Side-chain variants of a minibinder against a DUF7426 protein

The target was a DUF7426 domain-containing protein from Corynebacterium.

Target sequence: MTDFGQLQEHLDSNDVKFTLNGKEYTVDPTAQDVLKFHVHLNSSTEKTAAGQGLATFERVAHLVGSKFDTETGKITGGLLGQLMKDGATFPQLNHIVETIHIKYTSGDDLAKAYFETGSVKKALEKLNNDSQENQETGQTSGETSGDD

Starting minibinder sequence: SAADKFIKELRAKVKEARENPARRIATAHEIFALLVENSQTIIASASHPVHRKKIRDLAKEALYIIADLKDKNPGNIELGYMINYVLAVIGLLQ

All structures and binding outcomes described here were predicted by computation, and none was measured.

The first variant carried E78→R in helix 4 of the binder, where the glutamate lay against target A49. With arginine swapped in, predicted binding ended up weaker, and the starting design remained the parent. R78 still touched A49, but binder Y64 lost its hydrogen bond to target E125. A positive charge or a longer side chain may have been unwelcome here, although the local contacts did not show why.

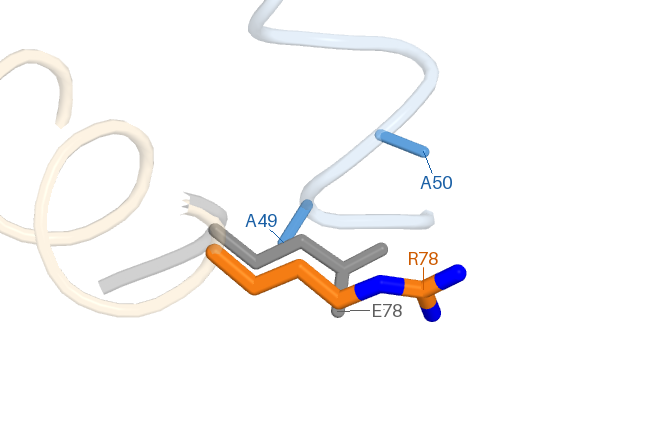
E78→R beside target A49 and A50, with the old side chain in gray, the new one in orange and target residues in blue. Dashes in these pictures mark polar contacts in a single prediction; a bond that most other predictions lack is treated as absent in the text.

In binder helix 2, F32→H replaced a phenyl ring that rested on target T48, A49 and Q52. Predicted binding stayed about level, and the parent was retained. The histidine kept A49 and formed a hydrogen bond to Q52, but it gave up T48, and binder M82 lost contact with A49. The new polar interaction may have roughly offset the lost packing.

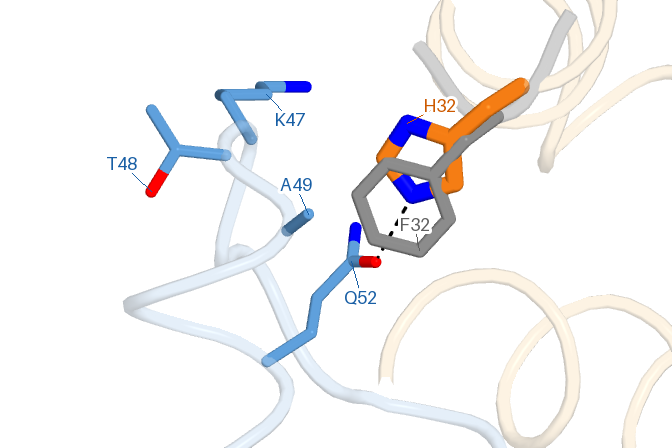
F32→H with target K47, T48, A49 and Q52.

K5→R altered a lysine in binder helix 1 that had no persistent contact with the target. The variant was predicted to bind much like the parent and was not carried forward. The arginine made no lasting contact either, so the exchange simply preserved a positive charge away from the interface.

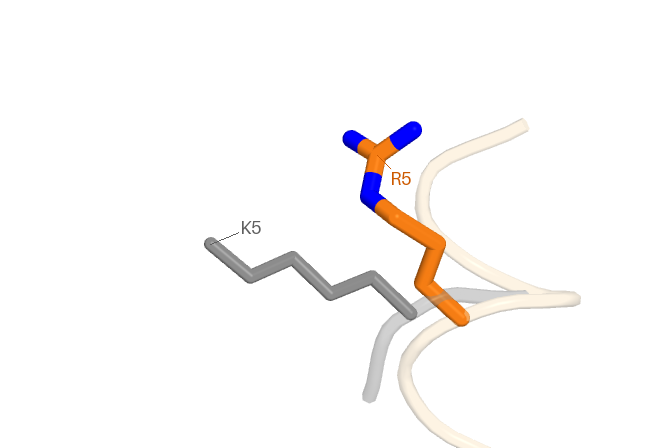
K5→R, with no target residue near enough to be shown.

I43→A shortened a side chain in binder helix 2 that only grazed target N42. With alanine in place, the binder ended up with about the same predicted affinity, and the parent was kept. A43 had no stable contact with the target, which suggested that the isoleucine's marginal one had contributed little.

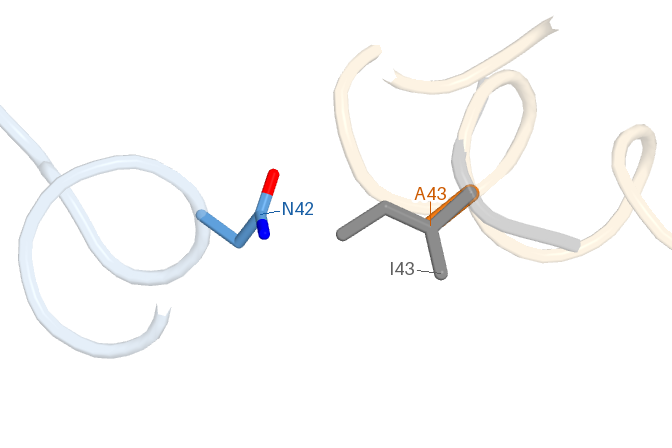
I43→A near target N42.

In binder helix 4, N84→R replaced an asparagine that was hydrogen-bonded to target E98. Predicted binding went down, and the mutation was set aside. Yet the arginine packed against target T56, E98 and H101, formed a hydrogen bond to N94 and made a salt bridge with E98. Possibly these interactions did not repay the cost of confining a long, charged side chain and stripping away its water.

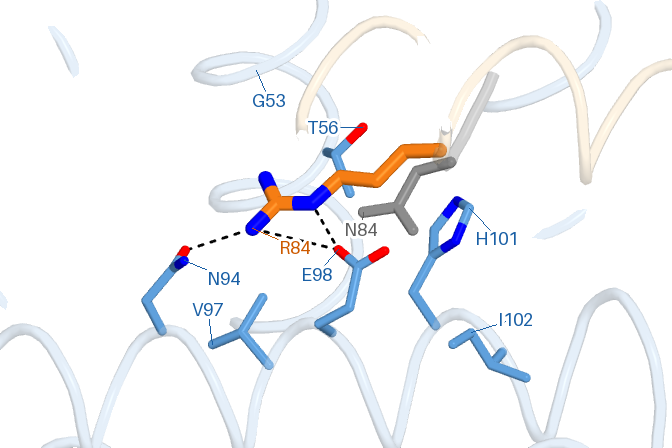
N84→R among target T56, N94, E98, H101 and I102.

A67→D introduced a carboxylate in binder helix 3, where a methyl group sat against target V120 and K121. Computed binding was greatly weakened relative to the parent, and alanine was kept. The binder could no longer be placed on the target with confidence, so no new contacts could be assigned. A larger, charged group was probably hard to accommodate against the nonpolar V120, even with a lysine nearby.

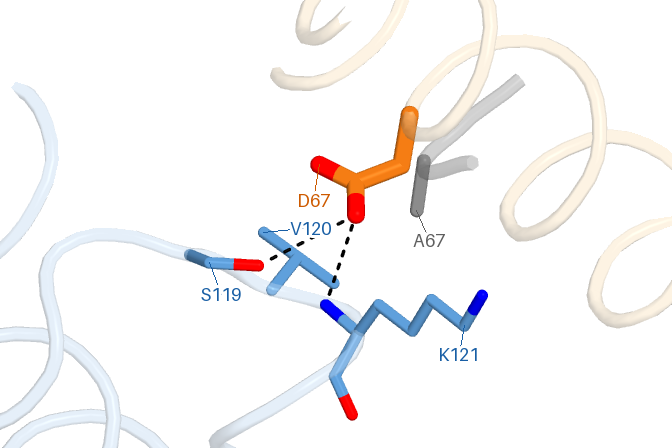
A67→D with target S119, V120 and K121.

S39→Q lengthened a serine in binder helix 2 that had no consistent partner on the target. Swapping in glutamine gave a binder predicted to be stronger, and this variant became the parent. The glutamine formed a hydrogen bond to the backbone of target S44, in a loop. Its extra length probably let a polar group span a gap that serine could not.

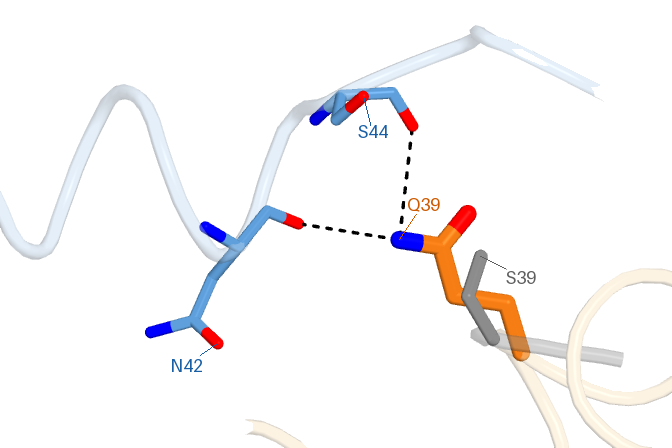
S39→Q with target N42 and S44.

L63→G removed a side chain in binder helix 3 that packed against target L124. Predicted binding dropped sharply, and leucine was retained. G63 scarcely reached L124, while binder Y64 lost its packing against target K121 and gained a hydrogen bond to the L124 backbone. The loss of hydrophobic contact probably mattered, and the flexibility of glycine may also have destabilized the helix.

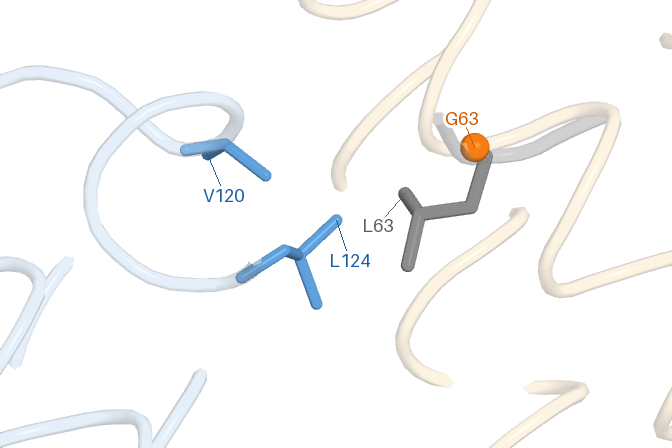
L63→G with target V120 and L124.

At the adjacent binder position, Y64→K replaced a tyrosine that lay against target K121 and was hydrogen-bonded to E125. Computed binding was weakened, so the parent stood. The lysine held no regular contact with the target. Both interactions of the tyrosine were thus lost, and a positive charge near K121 may have added some repulsion.

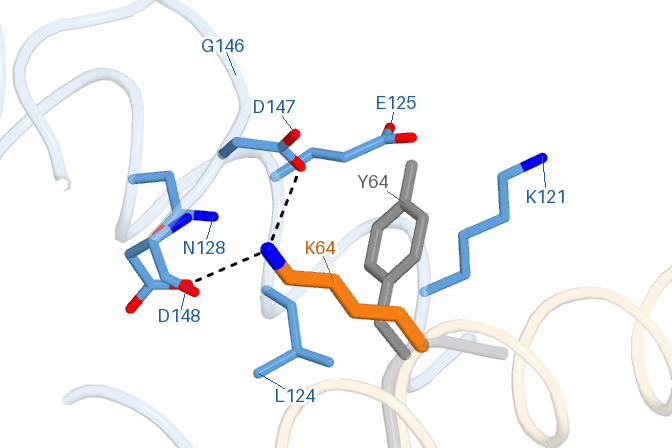
Y64→K with nearby target residues, including K121, L124 and E125.

F32→L put a branched aliphatic side chain in place of the binder ring that touched target T48, A49 and Q52. With leucine swapped in, the design ended up a far stronger binder in the prediction, and the variant, now F32→L/S39→Q, became the parent. Leucine kept the same partners. Nearby, binder V36 gained contacts with target T45 and E46, and binder E37 with target K47, although binder Y81 lost those with A49 and A50. The smaller nonpolar side chain may have allowed helix 2 to settle more closely along the target loop.

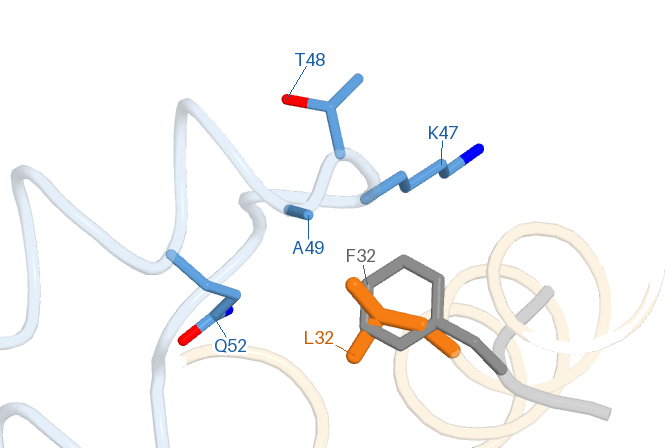
F32→L with target K47, T48, A49 and Q52.

L32→Y then placed a phenolic ring at the same binder position, where leucine met target T48, A49 and Q52. Predicted binding fell, and leucine stayed. The tyrosine packed against target K47, T48 and Q52 and formed hydrogen bonds to Q52 and the E46 backbone. However, binder V36 lost contact with E46 and K47, and binder E37 lost its salt bridge to K47. The bulky ring appeared to make its own contacts at the expense of its neighbors.

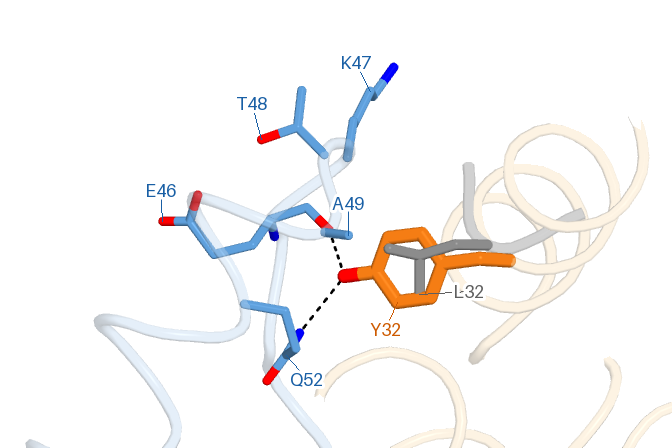
L32→Y with target E46, K47, T48, A49 and Q52.

E78→Q removed the charge from the binder glutamate next to target A49 while nearly preserving its shape. Predicted binding was essentially unchanged, and the parent was kept. The glutamine still touched A49, and binder Y81 gained a contact with target Q52. The negative charge therefore seemed dispensable, and the earlier result with arginine more likely reflected that residue's size or positive charge.

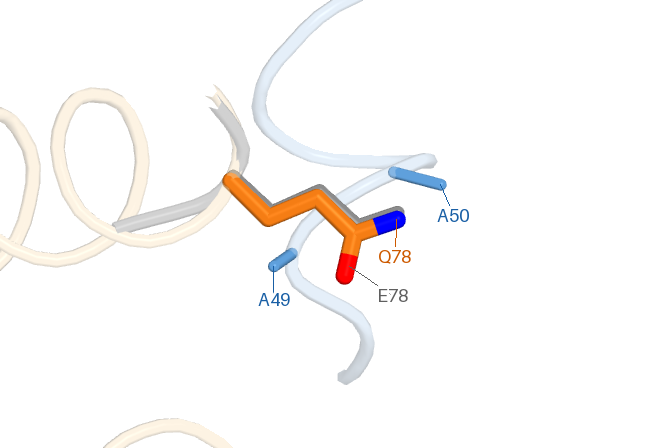
E78→Q beside target A49 and A50.

A67→S added a hydroxyl to the binder alanine that faced target V120 and K121. With serine in place, predicted binding ended up far weaker, and the parent stood. The serine still met both residues. Binder L63, Y64 and Y81 gained contacts with target V120, E125 and A49, respectively, but Y81 lost target F57 and its hydrogen bond to N94, and binder L87 lost target L110. A hydroxyl may have been costly to bury here, and it may have shifted the binder enough to disturb helix 4.

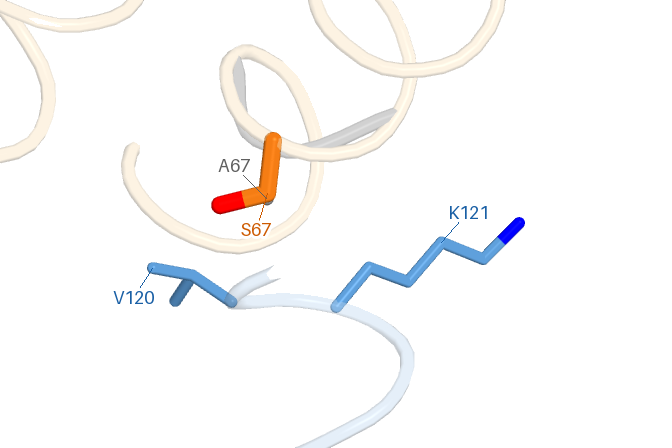
A67→S with target V120 and K121.

A67→M put a long nonpolar side chain at the same binder site, against target V120 and K121. Computed binding went down steeply, and alanine was again retained. The methionine touched both residues and reached target L124, while binder Q39, Q40 and I43 gained contacts around target N42 and S43. But binder L63 lost L124, binder D68 its salt bridge to K121, and binder D71 its hydrogen bond to target S119. The extra bulk probably wedged helix 3 away from the target. Together, the three substitutions suggested room for little more than a methyl group.

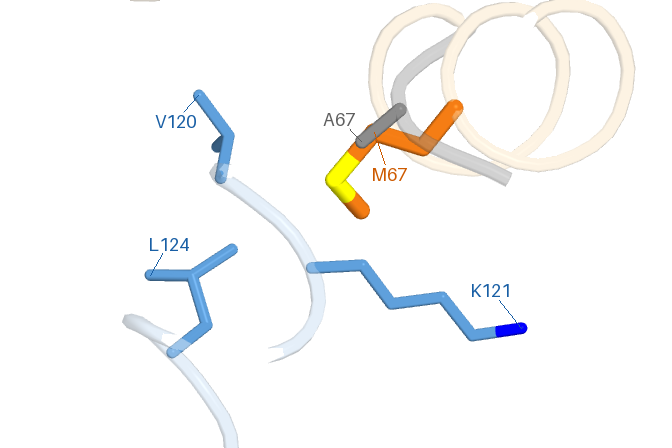
A67→M with target V120, K121 and L124.

N84→L replaced the asparagine in binder helix 4, which in this parent rested against target H101. Predicted binding was improved relative to the parent, and the mutation was carried forward. Leucine lay against target T56, E98, H101 and I102. Similar in size to asparagine, it probably covered the nonpolar parts of these residues without the cost of burying an amide or, as with arginine, a charge.

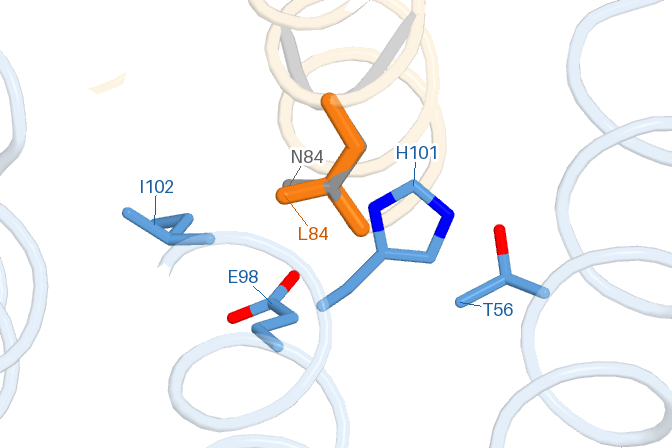
N84→L among target T56, E98, H101 and I102.

In binder helix 3, D71→Y replaced an aspartate that was hydrogen-bonded to target S119. With tyrosine swapped in, the variant was predicted to bind much like the parent, which was kept. The ring lay against target K121 and K122 instead, and binder Y64 exchanged its contact with K121 for one with target L124. The new packing may have compensated for the lost hydrogen bond.

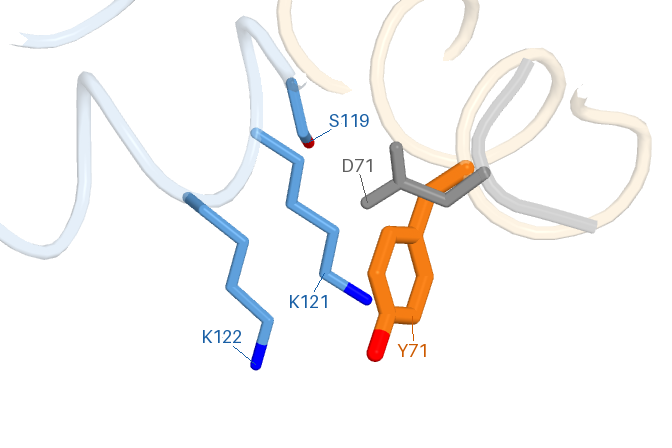
D71→Y with target S119, K121 and K122.

L92→T introduced a smaller, polar residue in binder helix 4, where leucine only brushed target N42. Computed binding held about steady, and the mutation was not adopted. The threonine's contact with N42 was also marginal, while binder I43 came to rest against that residue. Position 92 seemed too peripheral for the exchange to matter.

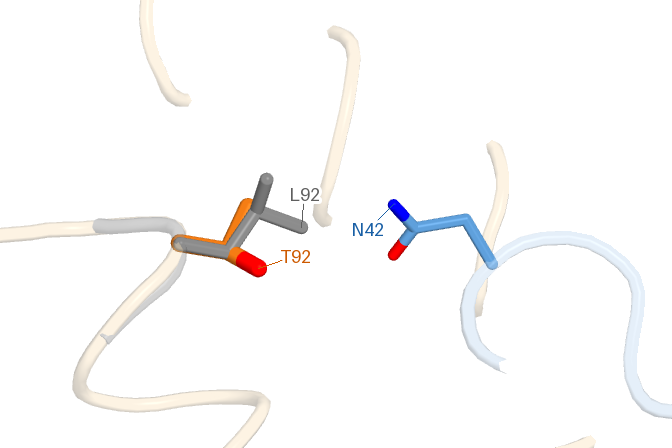
L92→T near target N42.

D68→V replaced the aspartate in binder helix 3 that formed a salt bridge with target K121. Predicted binding was about the same as that of the parent, which was retained. Valine packed against K121, and contact with the lysine's aliphatic chain may have made up for the lost charge pair.

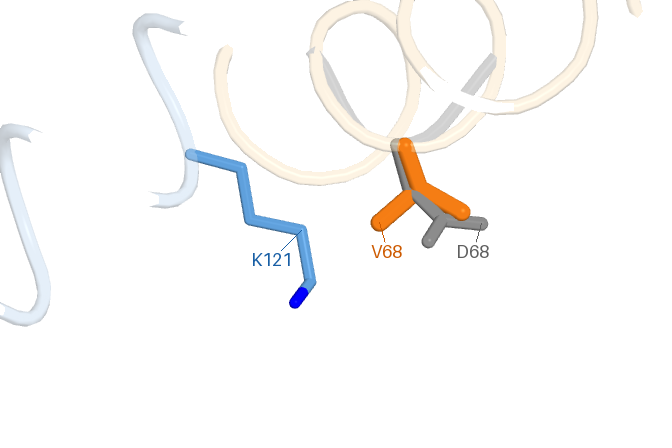
D68→V beside target K121.

The best design overall carried F32→L/S39→Q/N84→L. It was predicted to bind far better than the starting design, and its interface was modelled with confidence.

Final minibinder sequence: SAADKFIKELRAKVKEARENPARRIATAHEILALLVENQQTIIASASHPVHRKKIRDLAKEALYIIADLKDKNPGNIELGYMILYVLAVIGLLQ

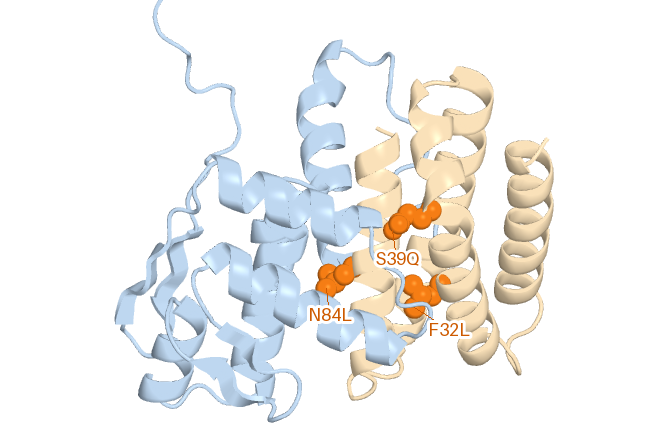
The whole final complex, with the target in pale blue, the binder in pale orange and the side chains that differ from the start as orange spheres.

The predictions favored a binder that met this target with three helices and closely fitted nonpolar side chains. In binder helix 2, they preferred leucine to the aromatic rings tried at position 32, against target T48, A49 and Q52, with binder V36 and E37 along the adjoining loop. At position 39 they favored the reach of glutamine, which in the final model was hydrogen-bonded to the backbone of target L41. In helix 3, they favored alanine at 67 against target V120 and K121, leucine at 63 against target L124 and tyrosine at 64 against K121. In helix 4, they favored leucine at 84, among target T56, E98, H101 and I102. Binder Y81, Y85, L87 and A88 extended that face but were not varied.

The changes most strongly disfavored were enlarging binder position 67, whether with a charged, polar or nonpolar group, and placing glycine at 63. Tyrosine at 32 and positive side chains at 64, 78 and 84 also lowered predicted binding, in some cases despite new hydrogen bonds. Positions 5, 43, 68, 71 and 92 tolerated the one substitution tried at each, as did 78 with glutamine, but none of these offered a predicted gain.